# Design review: a nanobody against ribosomal protein bS6

The target was bacterial bS6, a protein of the small ribosomal subunit. The site lay across its β-strands and adjoining loops, a surface of mixed hydrophobic and charged side chains. All structures and binding effects described here were computed rather than measured.

Target sequence: MAKYELMLIVDTSITEEQRSTSIADLKALLEKNEAKITKEDVWGDKKMAYKIGKSDRGFYILFDLEMNGKSIKEMSKVINLDKNIVRYMFTRVDA

Starting nanobody (VHH): QVQLVESGGGVVQPGRSLRLSCAASGFTFSNYQVGWYRQAPGKQRELVAYINSEFGMTRYADSVKGRFTISRDNSKNTMYLQMNSLKPEDTAVYYCARWESYFPLPYYWGQGTQVTVSS

Co-folded model of the target and the binder:
Amino acid sequence: MAKYELMLIVDTSITEEQRSTSIADLKALLEKNEAKITKEDVWGDKKMAYKIGKSDRGFYILFDLEMNGKSIKEMSKVINLDKNIVRYMFTRVDA
Amino acid sequence: QVQLVESGGGVVQPGRSLRLSCAASGFTFSNYQVGWYRQAPGKQRELVAYINSEFGMTRYADSVKGRFTISRDNSKNTMYLQMNSLKPEDTAVYYCARWESYFPLPYYWGQGTQVTVSS
Repeated sequence: MAKYELMLIVDTSITEEQRSTSIADLKALLEKNEAKITKEDVWGDKKMAYKIGKSDRGFYILFDLEMNGKSIKEMSKVINLDKNIVRYMFTRVDA
Repeated sequence: QVQLVESGGGVVQPGRSLRLSCAASGFTFSNYQVGWYRQAPGKQRELVAYINSEFGMTRYADSVKGRFTISRDNSKNTMYLQMNSLKPEDTAVYYCARWESYFPLPYYWGQGTQVTVSS
């Protein structure tokens, strides 16, 4: 298992309920792929460095993870299906 | 041609400060997450800090939190590492690195700059 950080940016134009659903679905996906969340750091509504889609704002969450990197491609395919997720980035931090 | 060139390394006494620079060229600097790694003699290379392209979110290794500050100036295509309260265990070659989109490890690396902290 290796240590990763996952940055997640969620659309700010959706309801809090929709946002919570997208985040819960993401967490279930992580658990299904044996990615253990060791820390969740909610940054909240922030102005992005550049516009993505129709907005220059996003809801930011950073997850600390222990996981196998082999699952990133498969998880990315699933994450890309959630249109409320504006962007995400996995960073390996122990190598 | 993607290039990353580090500068600012040197020999300093414990408790002193150094500022490292990484000059980037050959790509649109503002679009990419960049960061600093270090490798001490006989050790594996380790992530020190990164600064992402989105809002400039920064993250630090626990061993450097509160002492090191990463920053970037997109108008100068330059990343910085301000290293305060330096300790002998900070002695290493420091590398500038650039991530690709959708891959969790950097592809592009600088040549490194030596930082030596000794009394």

Numbering is sequential along each chain and follows no antibody scheme. Every mutation was in the binder, and each mutant was built on and compared with the baseline, the best design up to that point.

## 1. Tyr50 to Trp, Tyr102 to Phe, Pro104 to Asn

In CDR2, Tyr50 hydrogen-bonded to target Glu5 and lay against target Thr91. In CDR3, Tyr102 grazed target Tyr88, while Pro104 nestled among target Tyr4, Ile72, Phe90 and Thr91 and shared a backbone hydrogen bond with target Arg92. Predicted binding was much weaker for the mutant. It could not be placed reliably on the target, so the damage could not be traced to any one mutation.

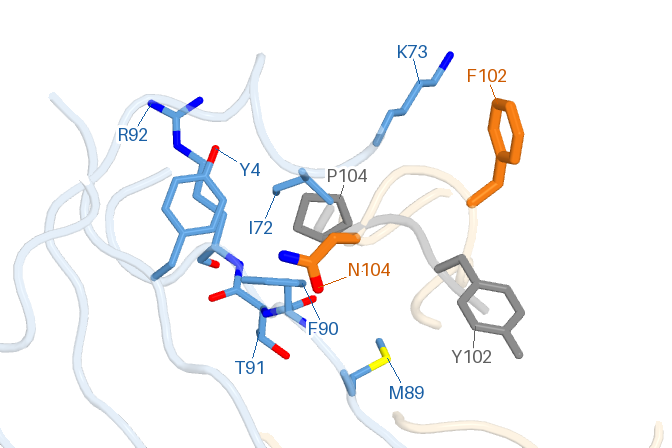
Pro104 to Asn and Tyr102 to Phe are overlaid on the baseline pose near target Tyr4, Ile72 and Phe90, with old side chains gray, new ones orange and target residues blue. Each close-up shows one of several predicted models, with close polar atoms joined by dashes; some don't hold up in repeat predictions, and the text doesn't count them.

## 2. Gln33 to Met, Glu54 to Asp

Gln33 in CDR1 touched target Met89 and hydrogen-bonded to target Thr91. Glu54 in CDR2 met target Ile9 and Tyr60 and formed a salt bridge with target Arg87. The pair of mutations was predicted to be deleterious. Met33 touched the same neighbors without the hydrogen bond. The shorter Asp54 kept the salt bridge and hydrogen-bonded to target Tyr60, but no longer reached target Ile9. Either loss may have mattered.

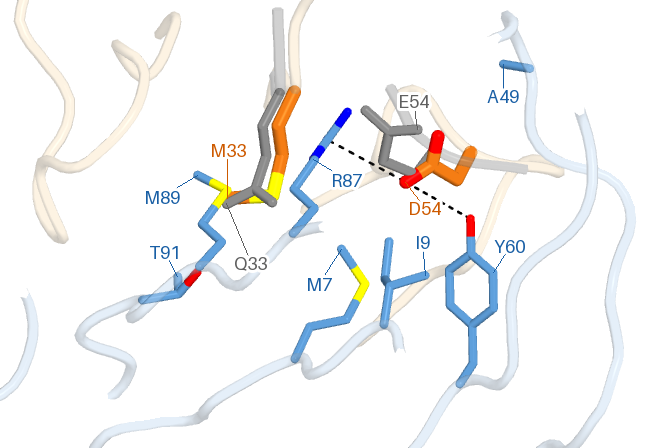
Glu54 to Asp and Gln33 to Met are shown with target Ile9, Tyr60, Arg87, Met89 and Thr91.

## 3. Asn31 to Gln, Tyr107 to Ala

Neither Asn31 in CDR1 nor Tyr107 in CDR3 had a lasting contact with the target. This mutant was a better predicted binder and became the baseline. Gln31 rested against target Tyr50, a loop residue that also gained a hydrogen bond from binder Ser53, while Ala107 stayed out of contact. Glutamine's extra reach may explain the gain, although neither mutation was tested alone.

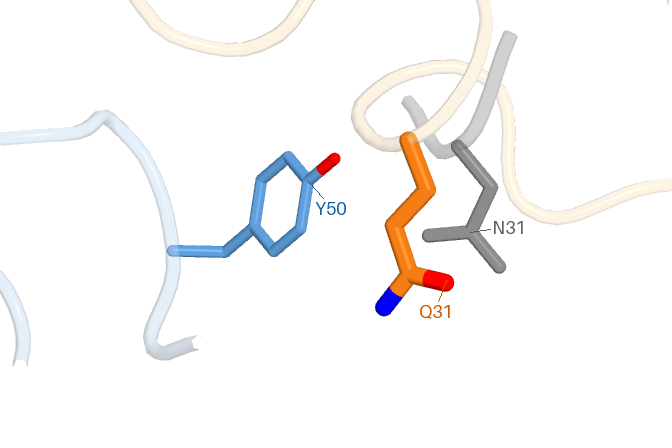
Asn31 to Gln is shown beside target Tyr50.

## 4. Gln33 to Leu, Phe55 to Ile

Gln33 held its hydrogen bond to target Thr91, and Phe55 in CDR2 leaned on target Lys46 and Tyr60. Together the mutations were predicted to be very harmful. Leu33 retained only target Met89, whereas Ile55 kept the old contacts and added target Trp43. The missing hydrogen bond was therefore the likelier cause.

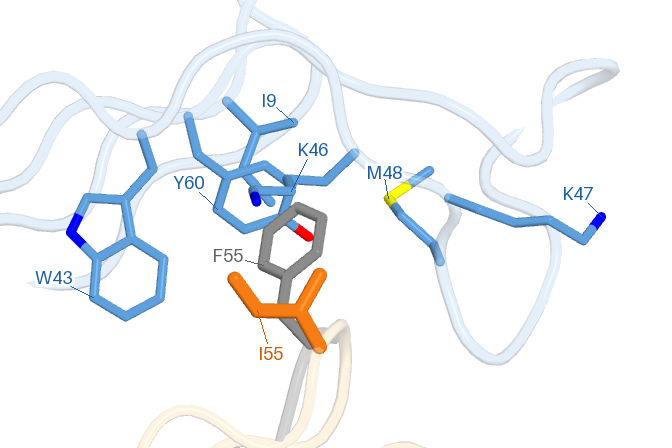
Phe55 to Ile is shown among target Trp43, Lys46 and Tyr60.

## 5. Tyr102 to Trp

Binder Tyr102 lay against target Tyr88 in the baseline. With tryptophan there, predicted binding was far weaker. Trp102 left that partner and only brushed target Ile72, suggesting that the larger ring did not fit in the same place.

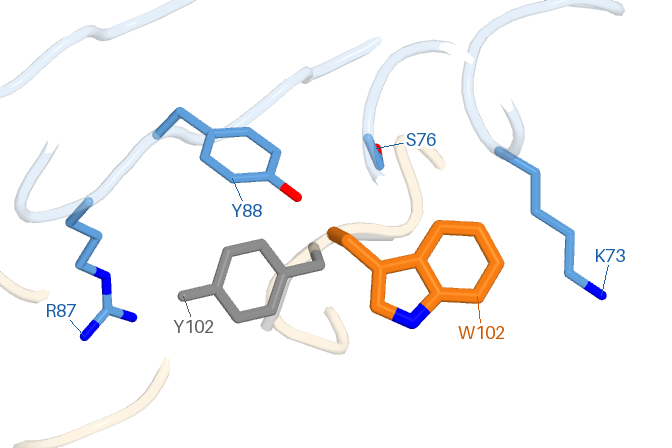
Tyr102 to Trp is shown near target Lys73, Ser76, Arg87 and Tyr88.

## 6. Phe55 to Glu

The ring of binder Phe55 contacted target Lys46 and Tyr60. The glutamate mutant was expected to be a much weaker binder. Glu55 found no stable partner, even with the lysine nearby. Binder Ser53 also switched its hydrogen bond from target Tyr50 to target Arg87, and binder Glu54 left target Ile9. A carboxylate is costly to strip of water and probably suited this largely hydrophobic patch poorly.

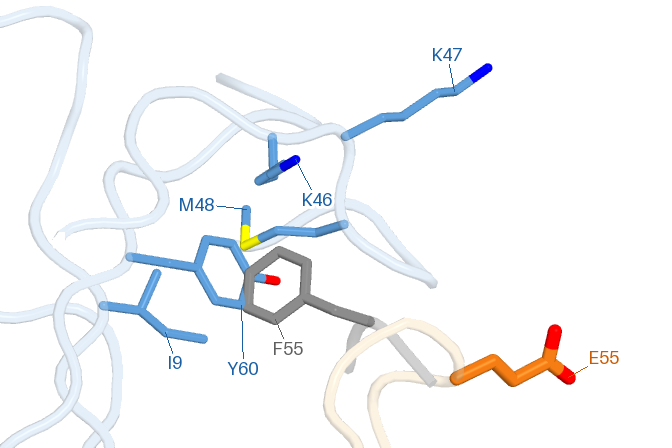
Phe55 to Glu is shown with target Ile9, Lys46, Met48 and Tyr60.

## 7. Gln33 to Ile

Binder Gln33 both touched target Met89 and hydrogen-bonded to target Thr91. Changing it alone was predicted to be strongly deleterious. No trustworthy pose emerged, but isoleucine, like methionine and leucine before it, cannot make a side-chain hydrogen bond. That shared trait suggested a need for the polar amide.

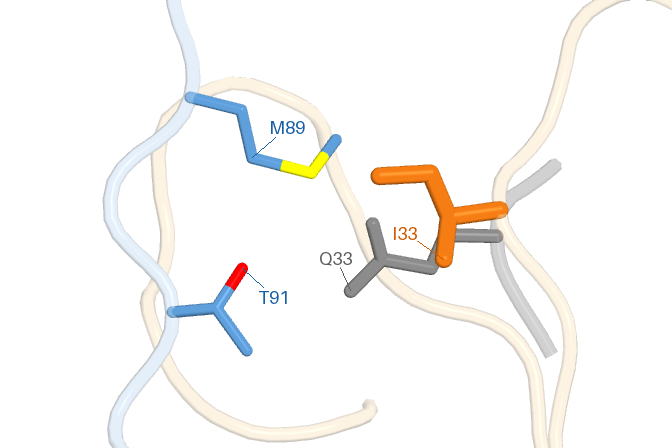
Gln33 to Ile is shown beside target Met89 and Thr91.

## 8. Tyr50 to His, Phe55 to Ile, Trp99 to Asn

Binder Tyr50 engaged target Glu5 and Thr91, binder Phe55 met target Lys46 and Tyr60, and Trp99 in CDR3 covered target Met89 and Thr91. The result was a far poorer predicted binder. Its position on the target was uncertain. Shrinking three aromatic side chains at once plausibly removed too much packing surface.

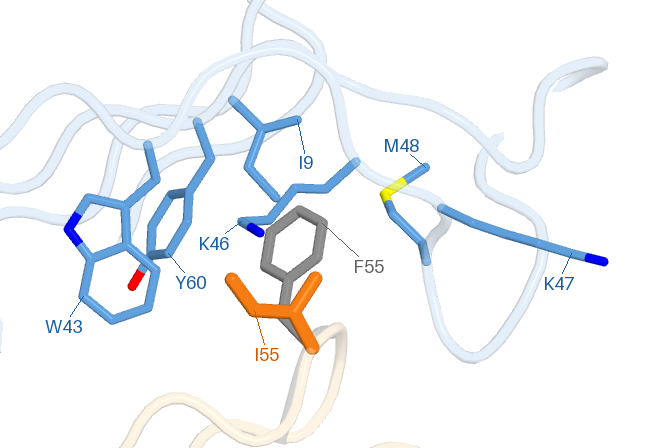
Phe55 to Ile is overlaid on the baseline pose near target Trp43, Lys46 and Tyr60.

## 9. Glu54 to Asp, Arg59 to Leu, Tyr102 to Trp

Binder Glu54 paired with target Arg87 and hydrogen-bonded to target Ala49 and Tyr50. Arg59 in CDR2 formed salt bridges with target Glu5 and Asp64, and binder Tyr102 touched target Tyr88. Predicted binding became much weaker. Asp54 lost the backbone bond to target Ala49, Leu59 exchanged the salt bridges for contact with target Val93, and Trp102 had no steady partner. The tryptophan had been harmful alone in the predictions, but all three mutations may have contributed.

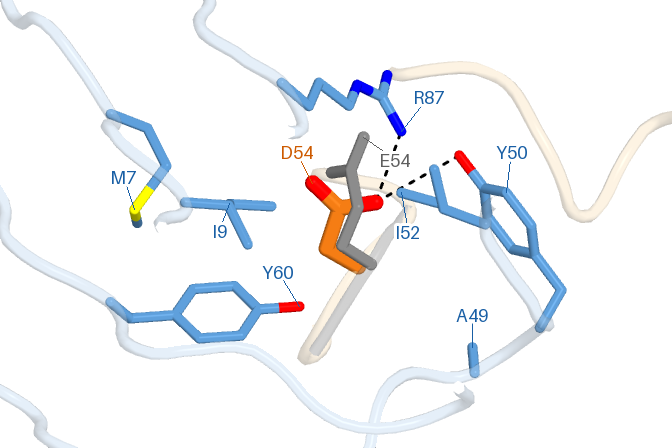
Glu54 to Asp is shown with target Ile9, Ala49, Tyr50 and Arg87.

## 10. Tyr50 to His, Tyr102 to Arg

Binder Tyr50 both packed against and hydrogen-bonded to target Glu5, while binder Tyr102 rested on target Tyr88. This combination was predicted to be very harmful. His50 preserved the hydrogen bond but not the packing on that glutamate, Arg102 made no lasting contact, and binder Arg59 left target Leu62. Thinner packing was a possible cause, with the share of each mutation unknown.

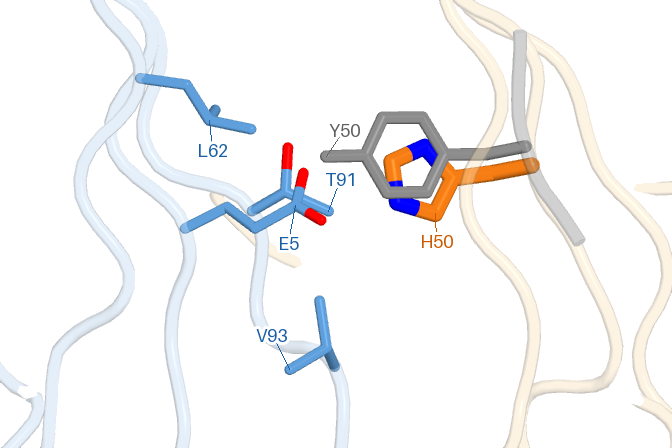
Binder Tyr50 to His is shown with target Glu5, Leu62, Thr91 and Val93.

## 11. Gln31 to Tyr, Tyr50 to Asn, Ser53 to Ala

Binder Gln31 and Ser53 both contacted target Tyr50, while the binder's own Tyr50 met target Glu5 and Thr91. The mutant was expected to be a far weaker binder. Tyr31 kept the old contact and added a backbone hydrogen bond to target Arg87. However, Asn50 only skimmed target Thr91, Ala53 lacked serine's hydroxyl, and binder Glu54 lost its bonds to target Ala49 and Tyr50. These losses probably outweighed the gain.

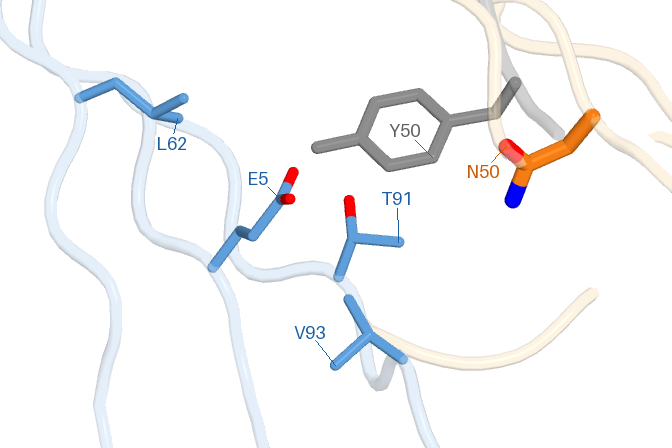
Binder Tyr50 to Asn is shown near target Glu5, Leu62 and Thr91.

## 12. Leu105 to Glu

Leu105 in CDR3 lay alongside target Arg92. The mutation was predicted to be beneficial and was carried forward. Glu105 kept the packing and added a salt bridge to the same arginine. Its methylene groups likely stood in for leucine while its carboxylate complemented the positive charge.

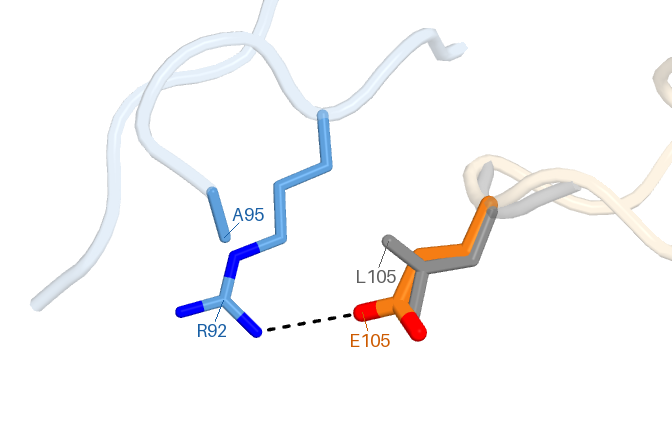
Leu105 to Glu is shown with target Arg92 and Ala95.

## 13. Asn52 to Glu, Glu54 to Pro, Tyr102 to Gly

Asn52 in CDR2 touched target Met7, and binder Tyr102 touched target Tyr88. Binder Glu54 lay among target Met7, Ile9, Met48 and Tyr60 while pairing with target Arg87. Predicted binding was stronger, and all three mutations entered the baseline.

Glu52 still met target Met7, and Gly102 only grazed target Met89. Pro54 gave up the salt bridge but sat against target Ile9, Met48 and Tyr50 and kept the backbone bond to target Ala49. Next to it, binder Phe55 left target Trp43 and gained target Ile9, Lys47 and Met48. Proline may have stiffened CDR2 in a well-fitting shape, though its effect was not isolated.

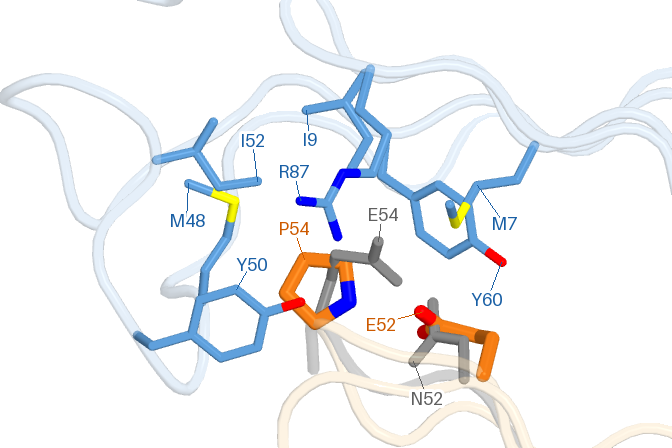
Glu54 to Pro and Asn52 to Glu are shown among target Met7, Ile9, Met48, Tyr50 and Arg87.

## 14. Arg59 to Leu

Binder Arg59 bridged target Glu5 and Asp64 and rested on target Leu62. Leucine made the design a poorer predicted binder. Leu59 reached target Val93 instead, a hydrophobic contact that apparently did not repay the lost charge pairing.

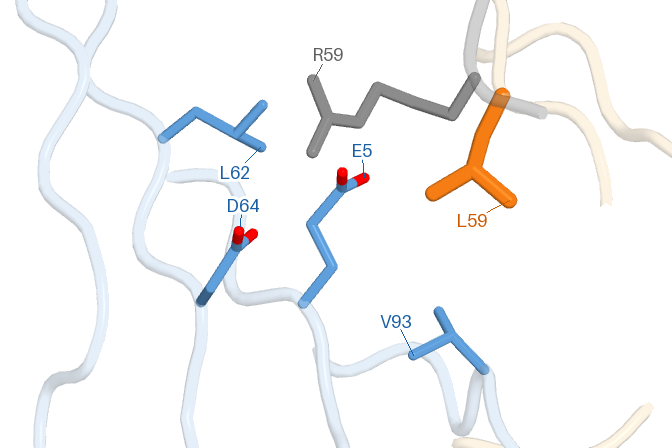
Arg59 to Leu is shown with target Glu5, Leu62, Asp64 and Val93.

## 15. Arg59 to Pro

The baseline still had Arg59 paired with target Glu5 and Asp64. Proline was predicted to be strongly deleterious. Pro59 met target Met7 and Trp43, and the nanobody shifted, forming new framework hydrogen bonds near the target's C-terminus while binder Gln31 and Ser53 let go of target Tyr50. Beyond removing the charge, proline may have distorted the local backbone.

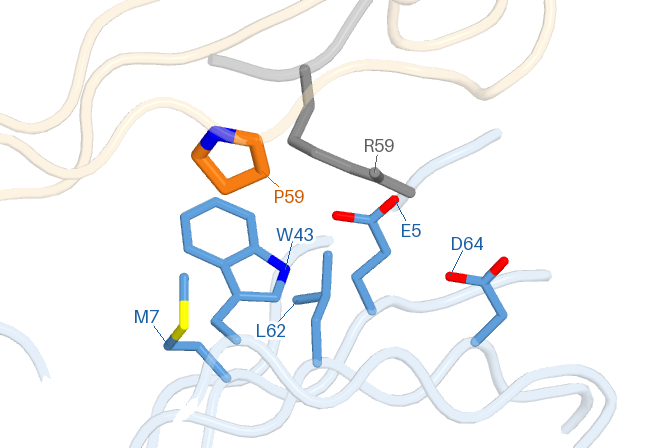
Arg59 to Pro is shown with target Glu5, Met7, Trp43 and Asp64.

## 16. Gln31 to Arg, Phe55 to Gln

Binder Gln31 touched target Tyr50, and binder Phe55 spread over target Ile9, Lys46, Lys47, Met48, Gly58 and Tyr60. The pair of mutations was predicted to be neutral and was not kept. Arg31 maintained the tyrosine contact. Gln55 retained target Lys46 and Tyr60 and gained a backbone hydrogen bond to the latter, which perhaps offset its smaller footprint.

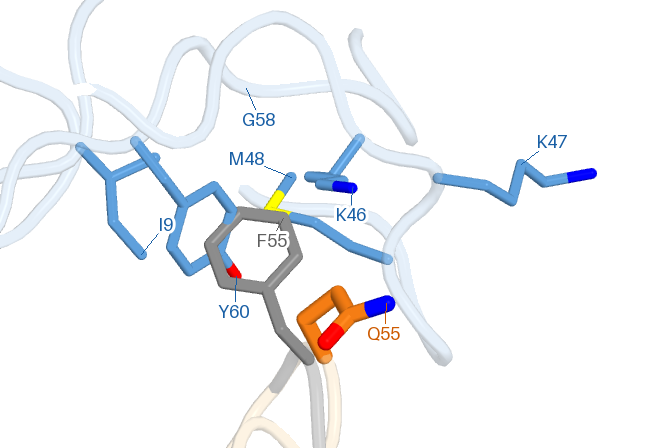
Phe55 to Gln is shown among target Ile9, Lys46, Met48 and Tyr60.

## 17. Phe55 to Val

Binder Phe55 covered the same broad patch around target Lys46 and Tyr60. Predicted binding was about the same with valine, and the baseline stood. Val55 touched just those residues, suggesting that the ring's wider contacts added little in this background.

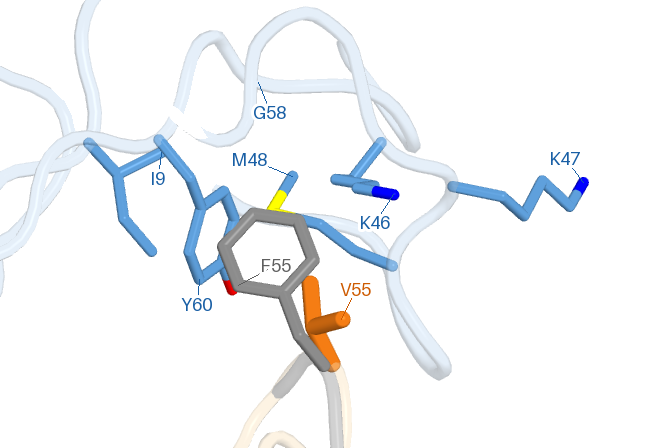
Phe55 to Val is shown with target Lys46, Met48, Gly58 and Tyr60.

## The best design

Mutant 13 was the best overall, with far stronger predicted binding than the start. It carried Asn31 to Gln, Asn52 to Glu, Glu54 to Pro, Tyr102 to Gly, Leu105 to Glu and Tyr107 to Ala, and its interface was modelled with confidence.

Final sequence: QVQLVESGGGVVQPGRSLRLSCAASGFTFSQYQVGWYRQAPGKQRELVAYIESPFGMTRYADSVKGRFTISRDNSKNTMYLQMNSLKPEDTAVYYCARWESGFPEPAYWGQGTQVTVSS

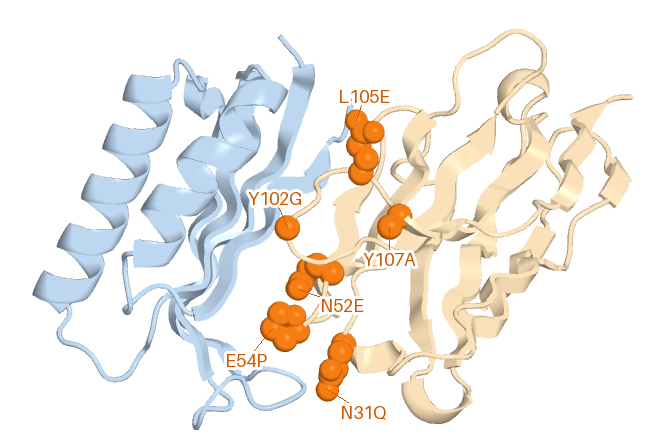
The whole final complex is shown with the target pale blue, the binder pale orange and side chains that differ from the start as orange spheres.

## What this target wants from a binder

The predictions favored matched polar partners along the target's strands. Single mutations supported an arginine at binder position 59 for target Glu5 and Asp64, a glutamate at 105 for target Arg92, and a glutamine at 33 for target Thr91. Binder Tyr50, Trp99 and Pro104 supplied ring packing around that threonine and appeared worth keeping, although they were only ever replaced alongside other residues.

At the target loop from Met48 to Tyr50, the favored design offered binder Gln31, the hydroxyl of Ser53, and Pro54 with its backbone hydrogen bond, again on evidence from combined mutations. Once that arrangement was in place, binder position 55 accepted uncharged side chains as different as phenylalanine, valine and glutamine.

The predictions argued against hydrophobic replacements at binder position 33, glutamate at 55, leucine and especially proline at 59, and tryptophan at 102, where the best design managed with glycine.